Interviewer: The target is a HIRAN domain-containing protein from Atopobiaceae: MYSPTKLVDSFVISGLPYYDAPLIFDQLKLGSDLTIVPERDNPYDPEALALYSNNNKLGFIPKESNSLWSTLLFYGHQNIITCKITQLSDHHGHLLVKAGLYVIDAR

The starting binder is a nanobody, numbered sequentially along its chain: QLQLVESGGGLVQAGGSMRLSCAASRNVPMHRHGWHRQAPGKQRELVAKIEDGTGDYADSVKGRFTISRDNTKNTVYLQMNSLKVEDTAVYYCAAVGRIFRTVYWGQGTQVTVSS

In silico complex, binder last:
């Protein structure tokens, strides 16, 4: 069975300038997997979902998009979700990293 | 124009130690610092980063390298212990400005580890 995943959500990673992206932007590649790390002790958003490339924090899934995914992860459904870089741009130091969330399409 | 200047590189025997320094040409508040290295024929890699006194390291250098910052001198250091031949590279410091998040790069300093 080939990988039957479907793109379900797409977003610009929030907070890029405030974490590790400026230091490692030239090492990021399209299609690379990102690790989703819940920050349940985040005092401003207990549903916050951080995104990592290896051990480098890039930022967060935007708050307006994170409730569904945080809920799915809380109930143990991490194995049906992948996150991948879909767009990279650097316009005069203004970094953009877009990511997509993909879910197994069992239909 | 803000410039970062690395110093402390050179030739060192395997098993030895070396300390790199990175100083800014002006006293500008920085948010985050990193040390990168690029060996011949390889991509540049981040080996250490520091924010608010907390260092984090690539697996290849963990336990051997220590990044630190002296806020009174606006200088960032990389202490490299138990050096190996594979640590041979040009080492670059990088810093992210606190206000505009501009990334500044140094020109690099050569570290050569001989057996």
């Amino acid at each position: 069975m080939y990988s039957p995943t479907k793109l379900v959500d797409s977003f610009v990673i929030s907070g890029l300038p405030y974490y590790d992206a400026p230091l490692i932007f030239d090492q990021l590649k399209l299609g690379s997997d990102l690790t989703i790390v819940p920050e349940r002790d985040n005092p401003y958003d207990p549903e916050a979902l951080a995104l990592y490339s290896n051990n480098n924090k890039l930022g967060f899934i935007p708050k307006e998009s994170n409730s569904l995914w945080s809920t799915l992860l809380f109930y143990g459904h991490q194995n049906i979700i992948t996150c991948k870089i879909t767009q990279l741009s650097d316009h005069h130091g203004h970094l953009l990293v877009k990511a997509g969330l993909y879910v197994i399409d069992a239909r | 124009q803000l410039q970062l200047v690395e110093s402390g590189g050179g030739l060192v025997q395997a098993g030895g130690s070396m300390r790199l320094s990175c100083a800014a040409s002006r006293n500008v508040p920085m948010h985050r610092h990193g040390w990168h290295r690029q060996a011949p024929g390889k991509q540049r890699e981040l080996v250490a980063k520091i924010e608010d006194g907390t260092g984090d390291y690539a697996d290849s250098v963990k336990g051997r390298f220590t990044i630190s910052r002296d806020n009174t001198k606006n200088t960032v250091y990389l202490q490299m212990n138990s050096l190996k031949v594979e640590d041979t590279a040009v080492y670059y410091c990088a810093a992210v400005g606190r206000i505009f998040r501009t990334v500044y790069w140094g020109q690099g300093t050569q570290v050569t580890v001989s057996s």

What is the site like?

Designer: On the target, it includes nonpolar and aromatic Pro17, Tyr18, Tyr19, Pro22, Leu23 and Ile24, acidic Asp20 and Asp26, and polar Asn55 and Asn56. Every structure and binding effect discussed here is computed, not measured. Each round modifies the best design so far, the template.

Interviewer: What happens with H31I+R32I, in the binder's CDR1 loop?

Designer: The starting design has no reliable placement on the target, so neither His31 nor Arg32 has assignable contacts. The pair of isoleucines scores below it, and the placement stays uncertain.

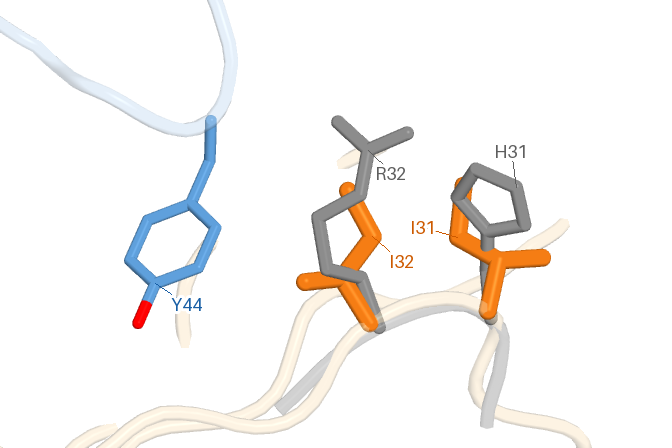
H31I+R32I near target Tyr44, with the old binder overlaid on the new pose, old side chains gray, new ones orange and target residues blue. Dashes in these pictures mark polar contacts in a single prediction; some don't hold up in repeat predictions, and the text doesn't count them.

Interviewer: And R32L+G34E?

Designer: This removes a positive charge from CDR1 and adds a negative one, at positions with unknown partners. It is expected to hurt, and no dependable pose shows why.

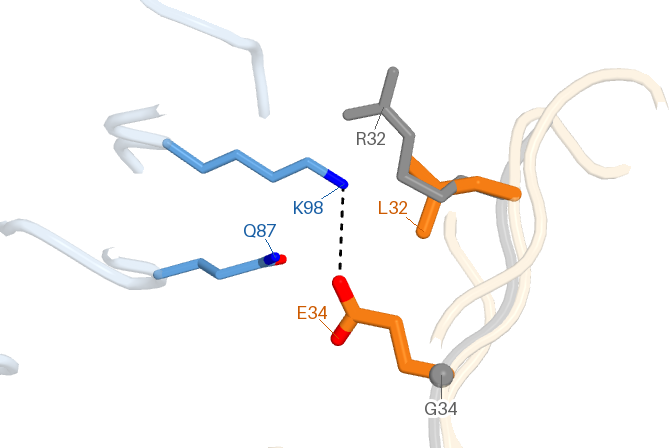
R32L+G34E with target Gln87 and Lys98, the old binder overlaid on the new pose.

Interviewer: What about R32Q+Y57F?

Designer: Arg32 becomes neutral but stays polar, while Tyr57 in CDR2 loses its hydroxyl. The design scores below the template and remains unplaced.

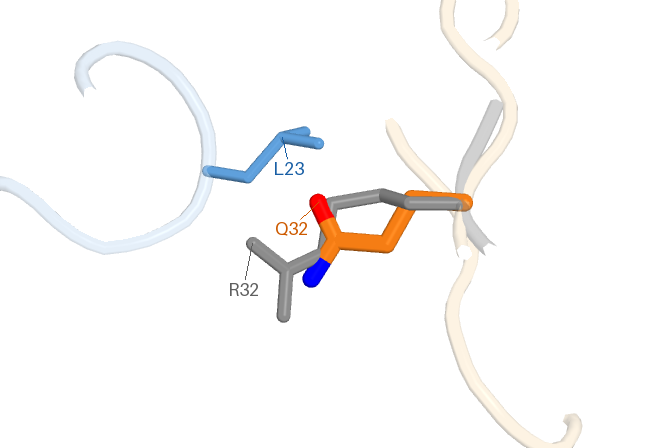
Overlay of R32Q with target Leu23.

Interviewer: How does K49R fare?

Designer: Lys49, in CDR2, gives way to a broader group of the same charge. Conservative as it is, the substitution is expected to hurt, for reasons the uncertain structure cannot reveal.

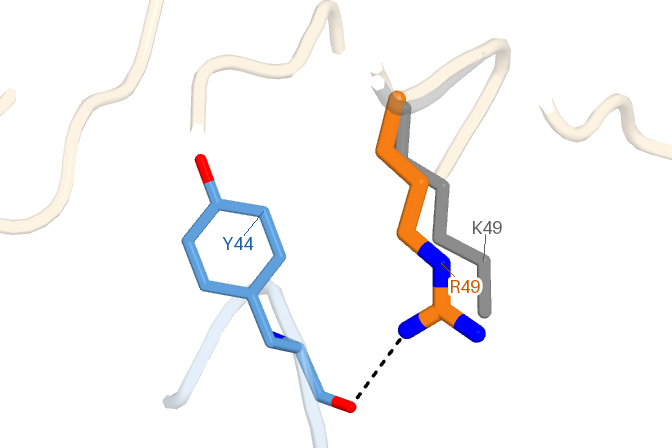
Overlay of K49R with target Tyr44.

Interviewer: What does V96Y+R101F do in CDR3?

Designer: Aromatic rings replace a small hydrophobic residue and a charged one. The result scores below the template, with no trustworthy contacts before or after.

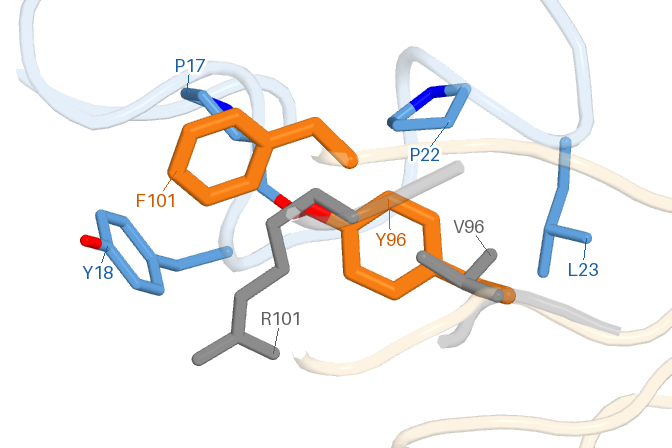
V96Y+R101F with target Pro17, Tyr18, Pro22 and Leu23.

Interviewer: And R32L+D56E?

Designer: Leucine again replaces Arg32, this time with a longer acid in place of CDR2's Asp56. The pair is expected to hurt, and the pose is still unresolved.

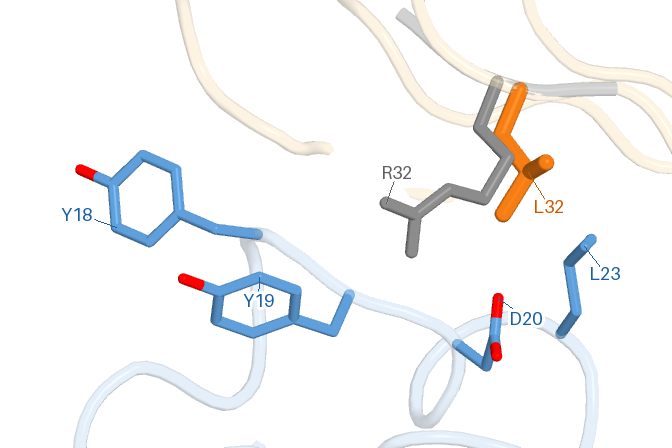
R32L with target Tyr18, Tyr19, Asp20 and Leu23.

Interviewer: What about K49Y?

Designer: It trades the flexible, charged Lys49 for an aromatic ring. Like arginine there, tyrosine scores below lysine, with no reliable contacts to explain it.

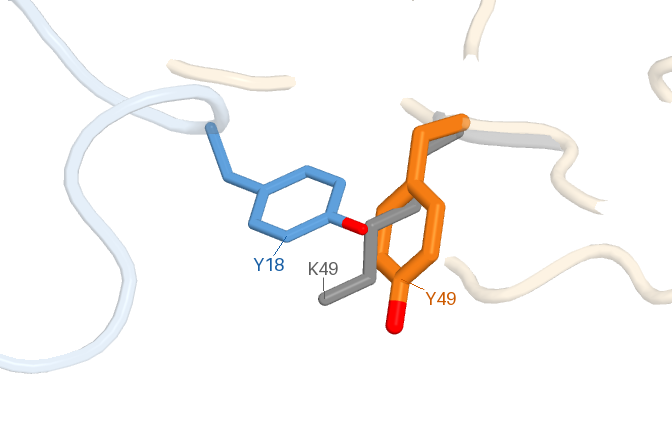
Overlay of K49Y with target Tyr18.

Interviewer: How does R32L+V103F compare?

Designer: Alongside the leucine, it enlarges Val103 in CDR3. This is expected to hurt, though the two effects cannot be separated and no clear pose emerges.

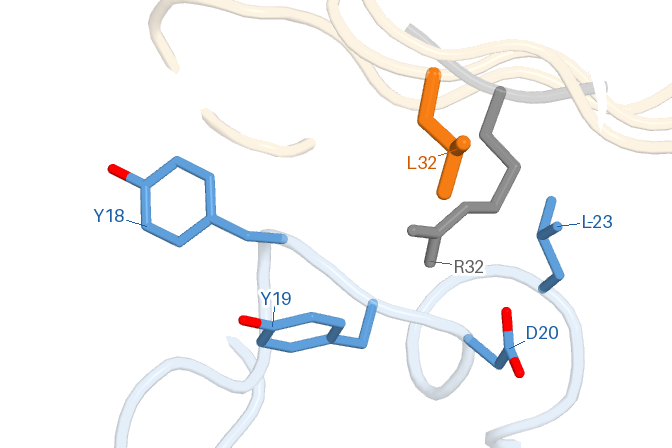
R32L beside target Tyr18, Tyr19, Asp20 and Leu23.

Interviewer: And R32S alone?

Designer: Long, charged Arg32 shrinks to a small polar residue. It scores below the template, which suggests that arginine contributes something even while the placement is unsettled.

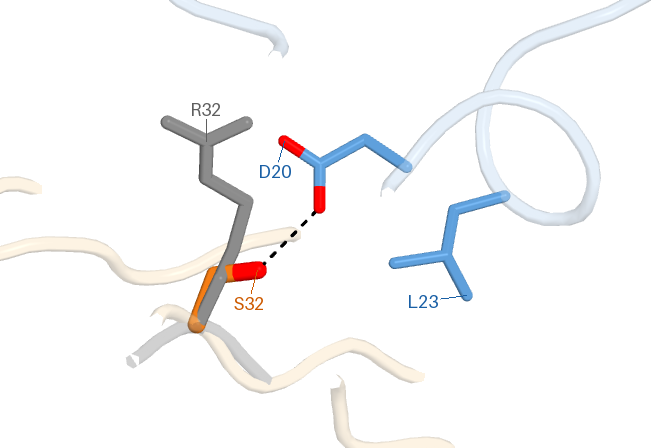
Overlay of R32S with target Asp20 and Leu23.

Interviewer: What comes of G34R+D56I?

Designer: Gly34 gains a long basic side chain and Asp56 turns hydrophobic. Together they are expected to hurt, again without a credible pose, so the starting design remains the template.

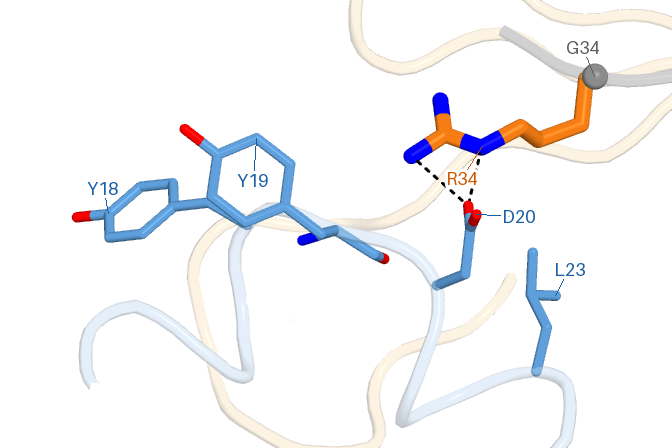
Overlay of G34R with target Tyr18, Tyr19, Asp20 and Leu23.

Interviewer: What about R101L+T102R?

Designer: Neither Arg101 nor Thr102 has known partners, and the pair in effect moves a positive charge one step along CDR3. It scores far above the template and replaces it.

A defined pose appears, with binder Leu101 resting against target Pro17 and Tyr18, while Arg102 finds no consistent partner. Leucine plausibly suits those rings better than a charged group does. Still, neither substitution is isolated, and phenylalanine at 101 brought no gain when paired with V96Y.

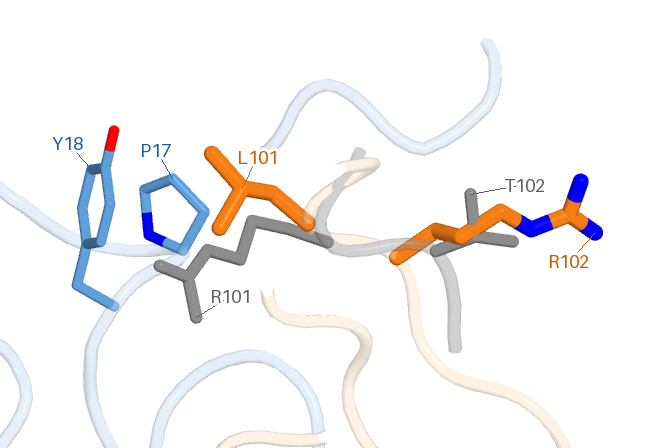
R101L+T102R with target Pro17 and Tyr18.

Interviewer: On that template, what does R32N+V103M do?

Designer: Binder Arg32 now hydrogen-bonds to the backbone of target Tyr18 and Tyr19, lies against Tyr19 and Leu23, and forms a salt bridge with Asp20. Binder Val103 sits on target Pro22. With both replaced, the modelled interface deteriorates sharply and the defined pose is lost. Asparagine probably lacks the reach and charge for that network, though methionine may share the blame.

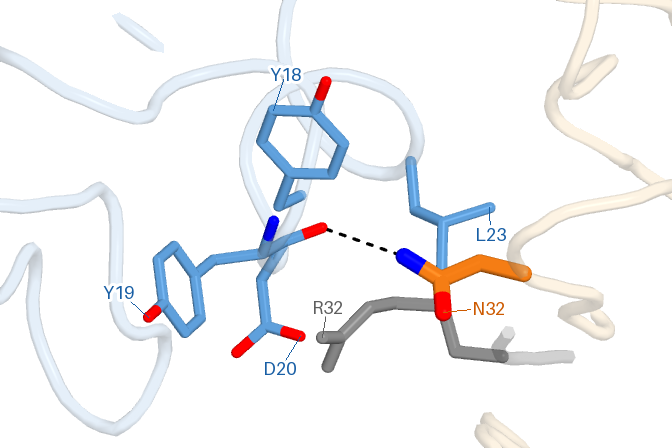
R32N with target Tyr18, Tyr19, Asp20 and Leu23.

Interviewer: And H31F+Y57I?

Designer: Binder His31 hydrogen-bonds to the backbone of target Pro17 and leans on Tyr18, whereas binder Tyr57 only grazes target Asn55. The pair scores below the template. Phe31 merely brushes Pro17 and Tyr18, and Ile57 makes no lasting contact. Phenylalanine's ring cannot donate a hydrogen bond as histidine's can, which may account for part of the loss.

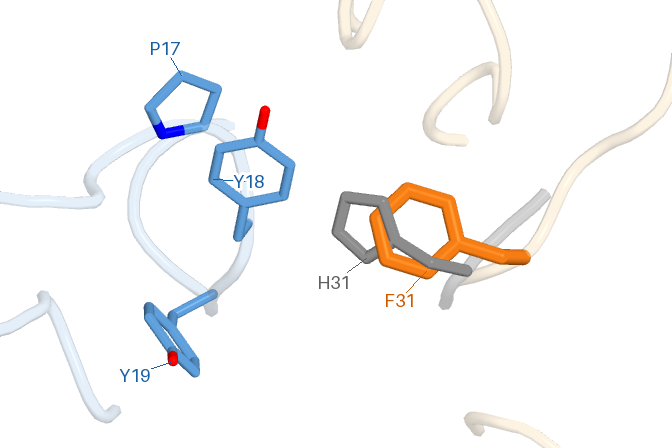
H31F with target Pro17, Tyr18 and Tyr19.

Interviewer: What about V103L alone?

Designer: It adds one carbon to the side chain resting on target Pro22. The modelled interface deteriorates greatly. Leu103 only skims Pro22 and Leu23, and binder His31 loses its hydrogen bond to target Pro17. Leucine's different shape may nudge the binder out of position.

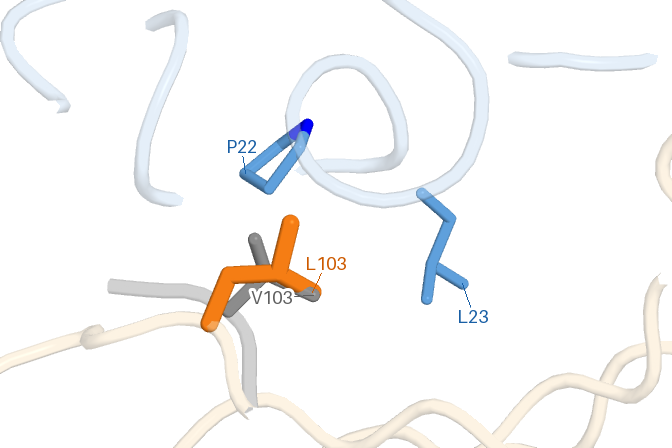
V103L with target Pro22 and Leu23.

Interviewer: How does F100D fare?

Designer: Phe100, in CDR3, has no persistent contact with the target. Aspartate there is expected to help, and it joins the template. Asp100 has no stable partner either, so contacts do not explain the gain.

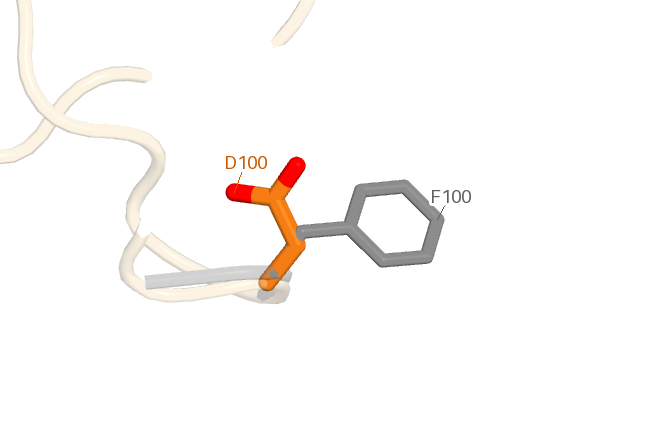
F100D, with no target residue close enough to draw.

Interviewer: And V103L with Asp100 in place?

Designer: Val103 still rests on target Pro22. The variant scores below the new template, plainly but less severely than before. This time Leu103 keeps the Pro22 contact, so the cause is unclear, though compact valine may simply fit better.

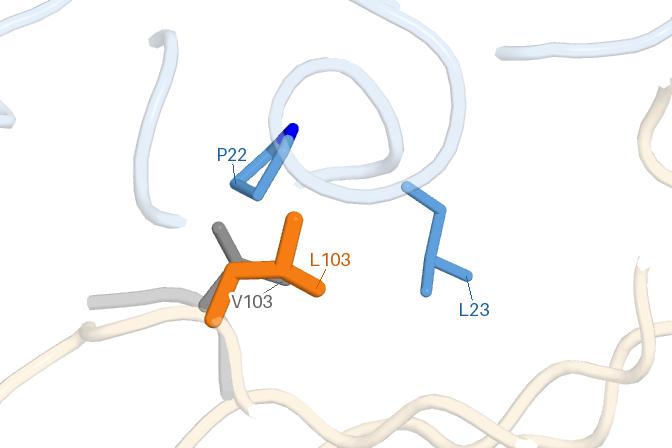
V103L beside target Pro22 and Leu23.

Interviewer: What does R32I do by itself?

Designer: It removes the arginine that bonds to the target's backbone and Asp20. The design scores far below the template. Ile32 lies against target Tyr18, Tyr19 and Leu23 but makes none of those polar bonds. Binder Lys49 also loses its hydrogen bonds to target Asn55 and Asn56, and binder Val96 leaves Leu23. New contacts, from binder Leu46 to target Leu23 and binder Arg102 to target Gly93 and His94, apparently cannot compensate.

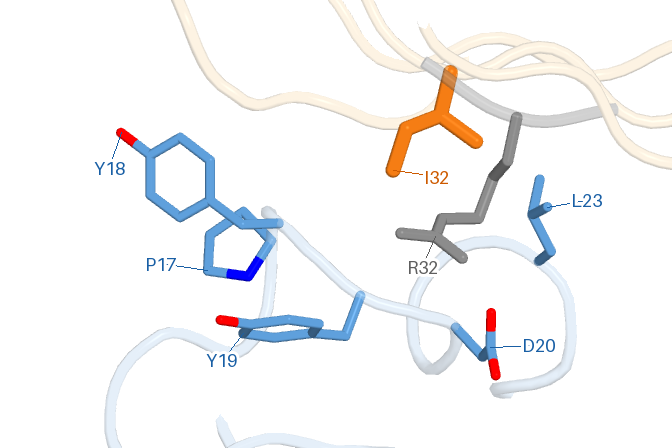
R32I with target Pro17, Tyr18, Tyr19, Asp20 and Leu23.

Interviewer: And R32I+T54V?

Designer: Arg32 holds the same network, while Thr54 in CDR2 has no regular partner. The combination is expected to hurt badly. Ile32 meets only target Tyr19 and Leu23, and Val54 stays unengaged. The same Lys49 and Val96 contacts vanish, while binder Lys49 settles on target Leu23 and Arg102 on target His94. The repeated pattern suggests that Arg32 helps position the rest of the interface.

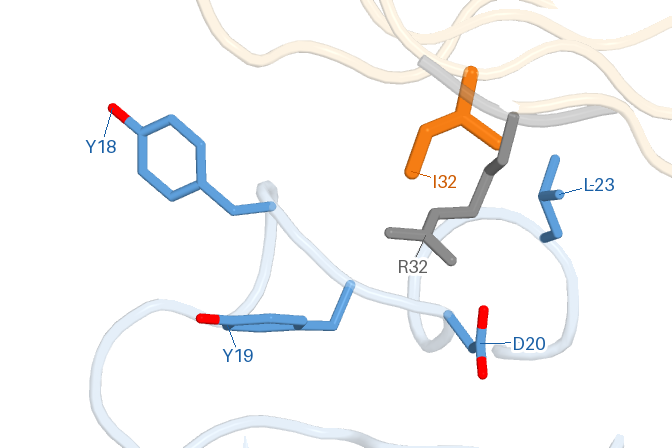
R32I with target Tyr18, Tyr19, Asp20 and Leu23.

Interviewer: Which design comes out best?

Designer: The one carrying F100D+R101L+T102R, which scores far above the start and has a moderately confident predicted interface: QLQLVESGGGLVQAGGSMRLSCAASRNVPMHRHGWHRQAPGKQRELVAKIEDGTGDYADSVKGRFTISRDNTKNTVYLQMNSLKVEDTAVYYCAAVGRIDLRVYWGQGTQVTVSS

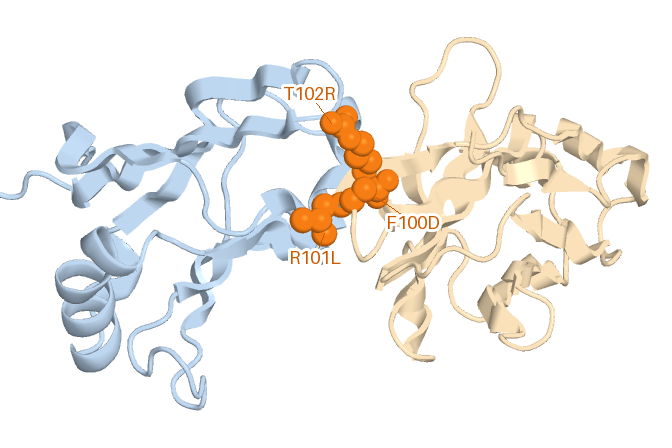
The whole final complex, with the target pale blue, the binder pale orange and side chains that differ from the start as orange spheres.

Interviewer: So what does this target want from a binder?

Designer: The predictions favor arginine at binder position 32, long enough to lie along target Tyr19 and Leu23 while bonding to the backbone and Asp20. They also favor His31, which bonds to the backbone of target Pro17, and Lys49, which pairs with target Asp20 and reaches Asn55 and Asn56.

Around these, they favor modest aliphatic side chains: Leu101 on target Pro17 and Tyr18, Val96 on Pro22 and Leu23, and Val103 on Pro22. Binder Asp56 adds a hydrogen bond to target Asn55. Framework residues His36, Arg44 and Leu46 meet target Leu23, Asp26 and Ile24 respectively, though no round tests them. Aspartate is preferred to phenylalanine at 100 for reasons unknown, and Arg102 comes along with Leu101.

The predictions argue against replacing Arg32 or Lys49, enlarging Val103, or giving up polar bonds for hydrophobic contact alone.